Substitutions in a minibinder against a TRASH domain-containing protein

The binder covers a surface of helix, strand and neighbouring loops on a TRASH domain-containing protein from Cyanophyceae. Nonpolar and aromatic side chains lie there alongside lysines and acidic residues. The binder has 73 residues in three helices, and each round modifies the current lead, meaning the best design so far. All structures and binding outcomes here are computed, and only experiments could confirm them.

Target sequence: MNQKVEVVCDYCHKQFMRSISKYNQDVKKGWRQFCSKECHWLSQNKRKQVICAYCGNSFIKEEVQIKKTKNNFCSRSCSASYSNQNKTKGNRRSKLEIWLESQLSIFYPALEIHYNRKDTINAELDIYIPALNLAIELNGIFHYEPIYGAEKLSQIQNNDERKVQTCLEKGIELCIIDTSFFTYFKVDKAQKYLQIVTKIIDNKLAHLKI

Starting binder sequence: SRLEREMRRYLREIARLGDRALRAAYGFEDLYLEANILYNLAYLLARRAITAEAVEKYRRTAELFQEIIDRAR

Predicted complex (target, then binder):
């Protein structure tokens, strides 16, 4: 009957009685000790703090769920925002791109502007203006790197390196606009991007010499 | 040349500040976007020739990044 020892549960830290033979076996094998099957199961689902891959805030998540994915998000809003950054360019036009097209046709009725065409460089350009040899790409993230000579530039890796090189070879100036914070369409936000695009175009028009 | 040395100094500052400014940019998205655009305009100008205009745009990029970091604390 009293061949038991008092041990501390490795999950809840409460004291419980365990048979001496089972205790000695656990120690011999290096096993943790739990006062119940439930505590054993709970130890396998221990919660930890993790950092949201989008907003940077810390939050609590089950350890097993943390390990299921490379990235963890504190909300569905942050998950959606992260996903939208990675897909705002591609097979279909964003609301920003459609809206910019309508606005640019008003601001520059005399300019021929191509949208989401592949025929210039055999790759998609979001906005291309042939008369200016100007392309504008709306990207989710832009990495800032020092300017190097041609040799060093070729060592810098990015996902659009071939597109950049092709534009250079064809004499096309490529401007890349960071859209990391454009997570949903609002006209007041979109107008800021329009101002930037018009500033780029106007700068090129002011320096144009045919 | 003097313009090239200034440009390289600002580019090093931009590279040093860039990740900090991005991480601090919540609530300052308009400033971050302006800095991004100035950087792109300066980059395109400097690939043709390193001019005072290009260097000034790089200087303002670094200035905006520093402002974002300072105001975000």
């Amino acid at each position: 009957m009293n061949q038991k020892v008092e041990v501390v549960c490795d999950y809840c830290h409460k004291q419980f009685m365990r048979s001496i033979s089972k205790y000695n076996q656990d120690v011999k094998k290096g096993w943790r000790q739990f006062c119940s099957k439930e505590c054993h199961w709970l130890s396998q689902n221990k919660r930890k703090q993790v950092i949201c891959a989008y907003c940077g805030n810390s939050f609590i998540k089950e350890e097993v769920q943390i390990k299921k994915t490379k990235n963890n998000f504190c909300s569905r809003s942050c998950s959606a925002s992260y996903s939208n950054q990675n897909k705002t360019k591609g097979n279909r036009r964003s609301k920003l791109e459609i809206w910019l097209e309508s606005q640019l046709s008003i601001f520059y009725p005399a300019l021929e502007i191509h949208y989401n065409r592949k025929d210039t460089i055999n790759a998609e350009l979001d906005i291309y203006i042939p008369a200016l040899n100007l392309a504008i790409e709306l990207n989710g993230i832009f990495h800032y790197e020092p300017i190097y000579g041609a040799e060093k530039l070729s060592q810098i890796q990015n996902n659009d390196e071939r597109k950049v090189q092709t534009c250079l070879e064809k004499g096309i100036e490529l401007c890349i606009i960071d859209t990391s914070f454009f997570t949903y369409f609002k006209v007041d936000k979109a107008q800021k991007y329009l101002q930037i695009v018009t500033k780029i175009i106007d700068n090129k028009l002011a320096h144009l010499k045919i | 040349s003097r313009l090239e040395r200034e440009m390289r100094r600002y580019l090093r500052e931009i590279a040093r500040l860039g990740d900090r400014a991005l991480r601090a940019a919540y609530g300052f998205e308009d400033l971050y976007l302006e800095a991004n655009i100035l950087y792109n305009l300066a980059y395109l100008l400097a690939r043709r020739a390193i001019t005072a205009e290009a260097v000034e745009k790089y200087r303002r990029t670094a200035e905006l990044f520093q402002e974002i970091i300072d105001r975000a604390r």

1. E29Y replaces a glutamate in binder helix 2 that rests against target F181. The variant is a much poorer predicted binder than the starting design, which remains the current lead. It cannot be placed reliably on the target, so its contacts are unknown. The ring may be too bulky here, or the lost negative charge may matter.

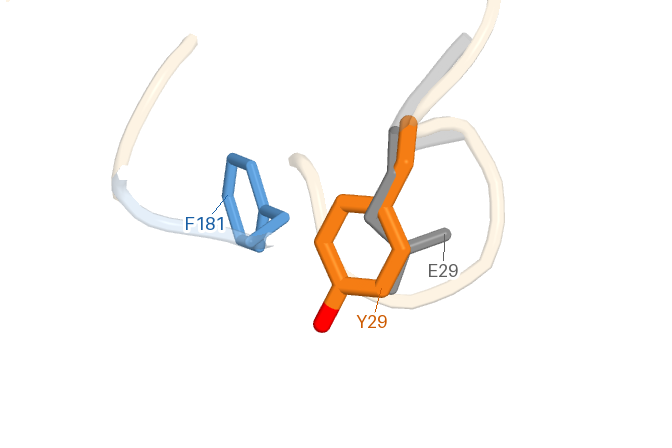
E29Y overlaid on the earlier design's pose, with the old side chain in gray, the new one in orange and target F181 in blue. In every panel, a dashed line is a polar contact in that particular model; the text follows the consensus of the predictions, so the two can differ.

2. N36Q and N40S change two asparagines in helix 2. N36 only grazes target F142, Y144 and I176 through D178, while N40 lies against target C175 and hydrogen-bonds to the I176 backbone. The pair is inferior by the score and is dropped. No dependable binding geometry emerges. Hydrogen bonds to a backbone need precise reach, so lengthening one side chain or shortening the other could be responsible.

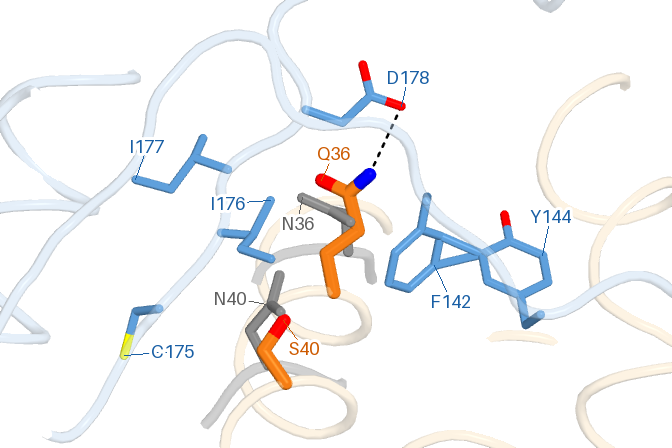
N36Q and N40S with target F142, Y144 and C175 through D178.

3. Y39D removes a helix 2 tyrosine that contacts target F142 and Y144 and hydrogen-bonds to the E145 backbone. Predicted binding is about the same, and the current lead stays. D39 has no lasting target contact, and the binder shifts. Binder I14 and F65 leave target Y144, and binder L41 leaves target I200. In exchange, binder L22 meets Y144 and binder R47 forms a salt bridge with target E173, which may offset the losses.

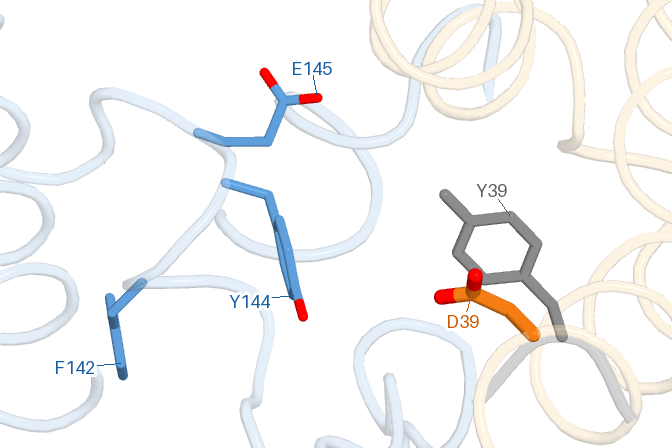
Y39D beside target F142, Y144 and E145.

4. L41F puts an aromatic ring in place of a helix 2 leucine that touches target I200. The result is a poorer predicted binder, so leucine is retained. The variant's position on the target is uncertain. A broad, rigid ring may fit less easily than leucine against the target helix.

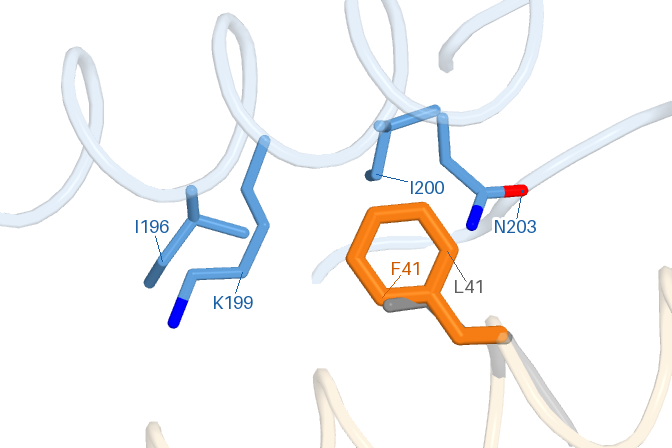
L41F superimposed on the earlier design's pose, near target I196, K199, I200 and N203.

5. E29D shortens the glutamate next to target F181, and A46L enlarges a helix 2 alanine that has no consistent target contact. By the score, this variant is far inferior to the current lead, and it is set aside. The prediction settles on no clear complex. Aspartate keeps the charge, so reach may matter at position 29, but the added bulk at 46 could also be the cause.

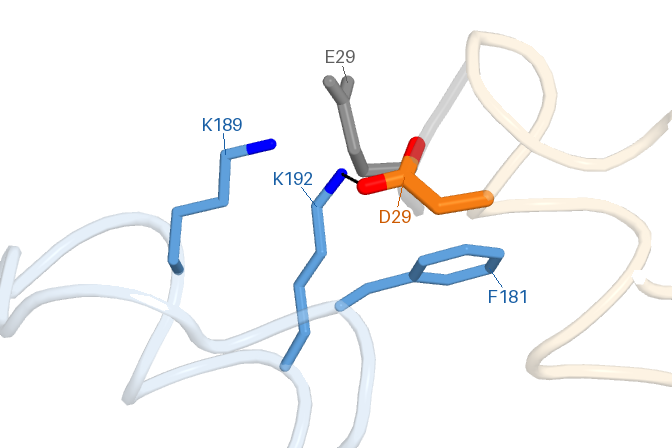
E29D with target F181, K189 and K192.

6. R8M exchanges an arginine in helix 1, which just brushes target I147, for methionine. The variant is level with the current lead by the score and is not adopted. M8 lies along target Y148, G149 and A150. Binder Y32 also gains a hydrogen bond to target D178, and binder R47 a salt bridge to target E173. These added contacts do not explain the unchanged result.

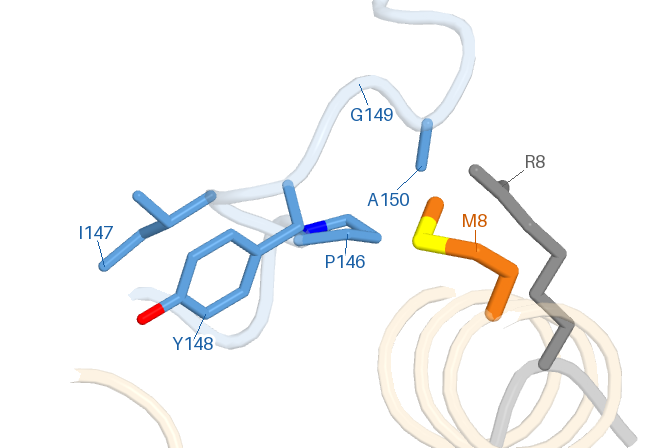
R8M alongside target P146 through A150.

7. E29R reverses the charge beside target F181, while L44S replaces a helix 2 leucine that covers target E173 and C175. Together they give a much poorer predicted binder, and neither is kept. There is no trustworthy arrangement to inspect. Serine offers less nonpolar surface than leucine, and arginine may be unwelcome near the target's lysines, but this round cannot separate the two effects.

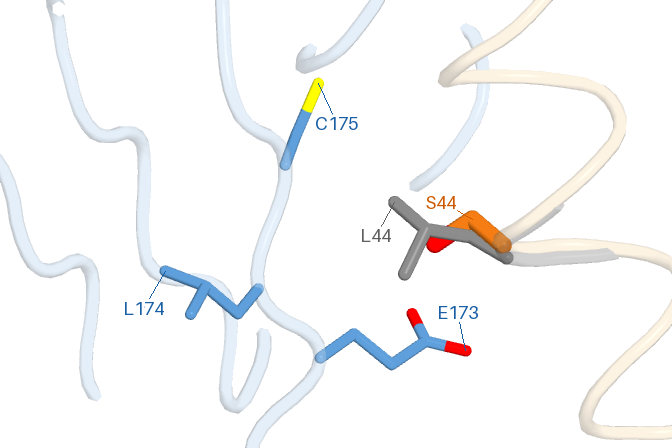
L44S laid onto the earlier design's pose, with target E173, L174 and C175.

8. D30W and N40R both alter helix 2. D30 forms a salt bridge with target K192, and N40 contacts target C175 and the I176 backbone. The combination is far inferior by the score, leaving the starting design as the current lead. How the variant would sit is unresolved. Tryptophan cannot make the salt bridge, and arginine may crowd the target strand, so either could contribute.

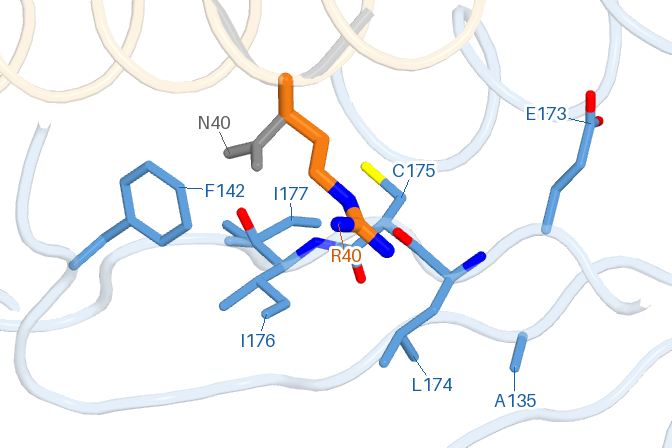
N40R overlaid on the earlier design's pose, among target A135, F142 and E173 through I177.

9. L22R introduces a long, positively charged side chain in helix 1, where leucine leans on target F181. This is a much better predicted binder and becomes the current lead. R22 lies against target Y144, and the binder repositions. Binder Y32 gains a hydrogen bond to target D178, binder N40 reaches target I200, and binder Y43 meets target E173. Binder I14 and Y39 lose contact with Y144, and Y39 also leaves target F142. Arginine plausibly suits this area because its flat charged group can rest on an aromatic ring near acidic residues, although the overall shift may supply part of the gain.

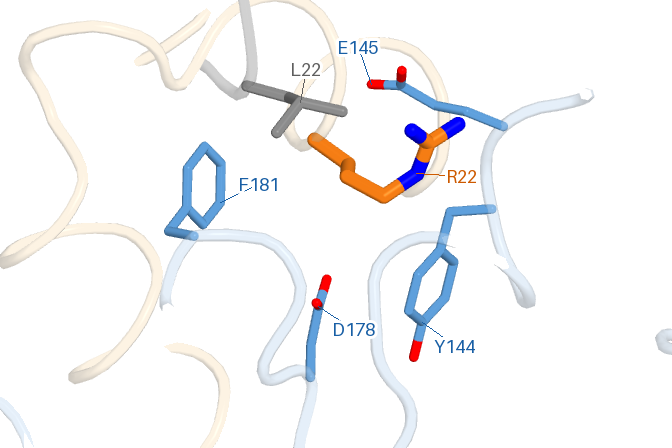
L22R with target Y144, E145, D178 and F181.

10. Y32W enlarges a helix 2 tyrosine that sits against target D178 and F181 and hydrogen-bonds to D178. The variant is a poorer predicted binder than the current lead, so tyrosine stays. W32 still touches both residues but lacks the hydrogen bond, which suggests that the tyrosine hydroxyl is worth more here than a larger ring.

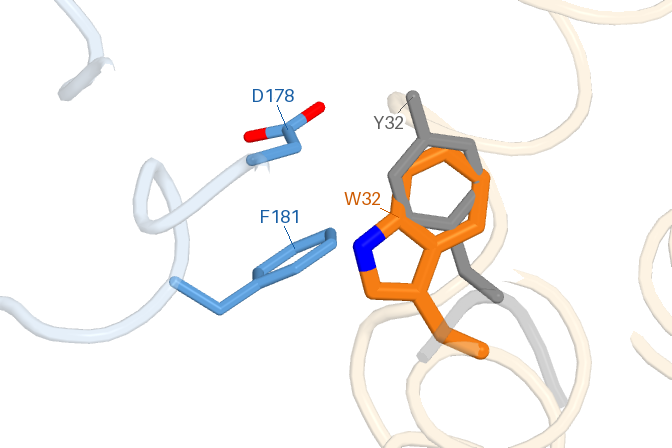
Y32W next to target D178 and F181.

11. Y26P changes the loop between binder helices 1 and 2, where tyrosine touches target R76. Predicted binding hardly moves, and the substitution is not carried forward. P26 contacts target F181 instead, perhaps trading one contact for another of similar value.

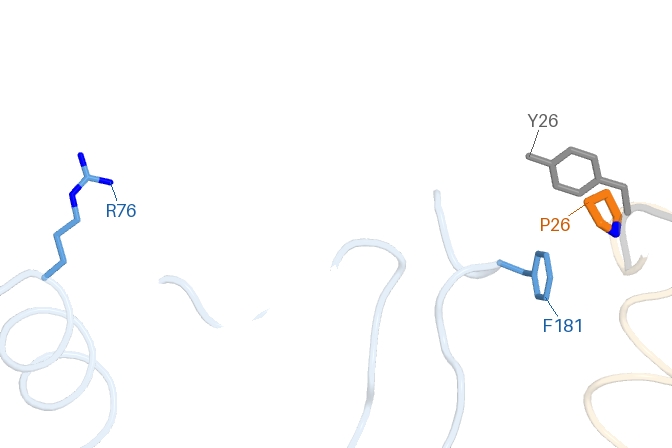
Y26P with target R76 and F181.

12. L45R places a positive charge in helix 2, at a leucine in only glancing contact with target N203 and H207. The variant roughly ties with the current lead by the score, and leucine remains. R45 finds no stable partner on the target, so probably little is lost or gained.

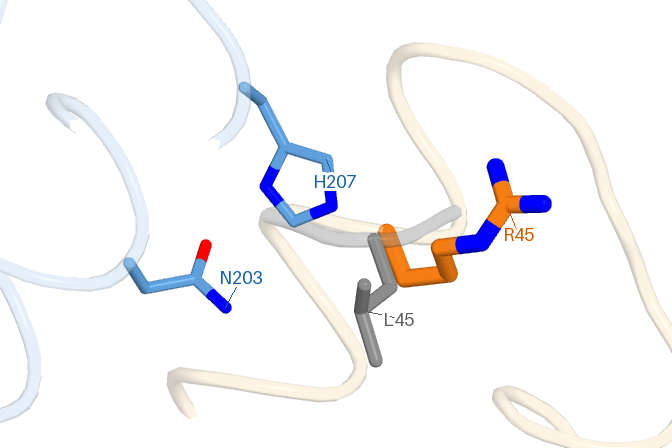
L45R near target N203 and H207.

13. L41Y replaces the helix 2 leucine that, in the current lead, rests on target N203. A much poorer predicted binder results, and it is discarded. Its placement is too uncertain to assign contacts. Taken with L41F, this suggests that the site has little room for an aromatic ring, though the two were tested in different backgrounds.

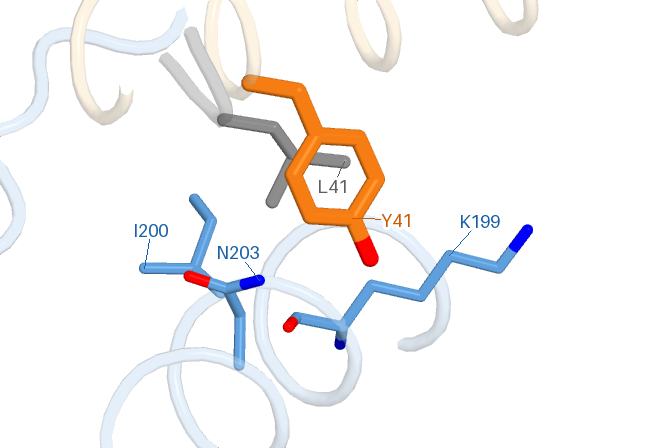
L41Y superimposed on the earlier design's pose, beside target K199, I200 and N203.

14. I37T swaps a helix 2 isoleucine that contacts target I196 for the smaller, more polar threonine. The variant is superior by the score and becomes the current lead, carrying L22R with it. T37 still touches I196, so the contacts do not account for the gain. A smaller branched side chain may simply fit more comfortably.

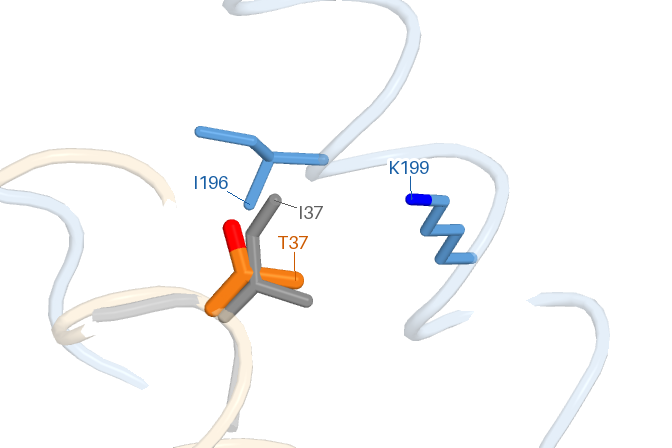
I37T with target I196 and K199.

15. Y43F removes the hydroxyl from a helix 2 ring lying against target E173, and L45D puts an acid at the leucine that skims target N203 and H207. The pair makes a better predicted binder, and both substitutions join the current lead. F43 keeps the E173 contact, while D45 hydrogen-bonds to N203. That bond, which neither leucine nor arginine makes at this position, is a plausible contributor, but neither substitution is tested alone.

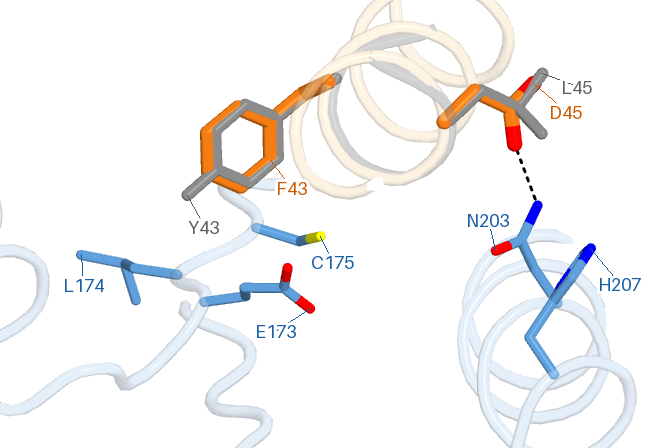
Y43F and L45D with target E173, L174, C175, N203 and H207.

The best design overall carries L22R, I37T, Y43F and L45D. It is a much better predicted binder than the starting design, and its interface is modelled with confidence.

Final binder sequence: SRLEREMRRYLREIARLGDRARRAAYGFEDLYLEANTLYNLAFLDARRAITAEAVEKYRRTAELFQEIIDRAR

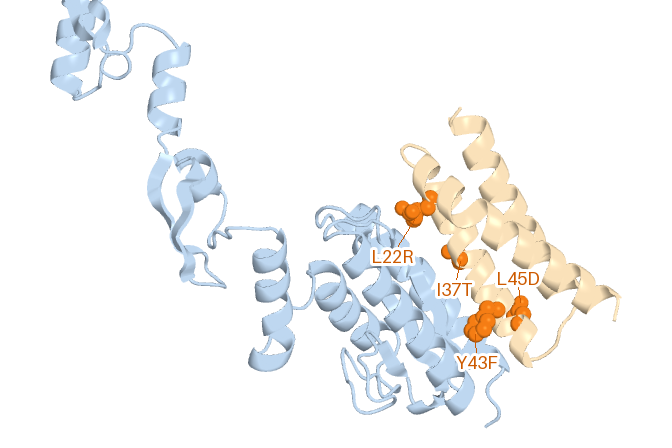
The whole final complex, with the target in pale blue, the binder in pale orange and side chains that differ from the start as orange spheres.

For this target, the predictions favor an interface carried mainly by binder helix 2, supported by an arginine at position 22 in helix 1. In the final model, that arginine rests on target Y144 and forms a salt bridge with target E145. Binder L33, L41 and L44 provide aliphatic contact across target Y193, I196, I200 and C175. Binder N36 and N40 hydrogen-bond to the backbone of the target strand, and binder Y32 combines a ring against target F181 with a hydrogen bond to target D178.

Around these positions, the favored design places binder E29 against target F181 and pairs charges, binder D30 with target K192 and binder R47 with target E173. Binder D45 and R48 hydrogen-bond to target N203. Threonine is preferred to isoleucine at binder position 37, and F43 and D45 are favored as a pair. Binder positions 8, 26 and 39 tolerate the substitutions tried without predicted benefit.

The predictions argue against aromatic rings at binder position 41, tryptophan at 32 and tyrosine at 29. Every variant that replaces E29 is far inferior by the score, so glutamate is the safest choice there. Keeping binder D30, N36, N40 and L44 also looks prudent, although the evidence for each comes only from paired substitutions.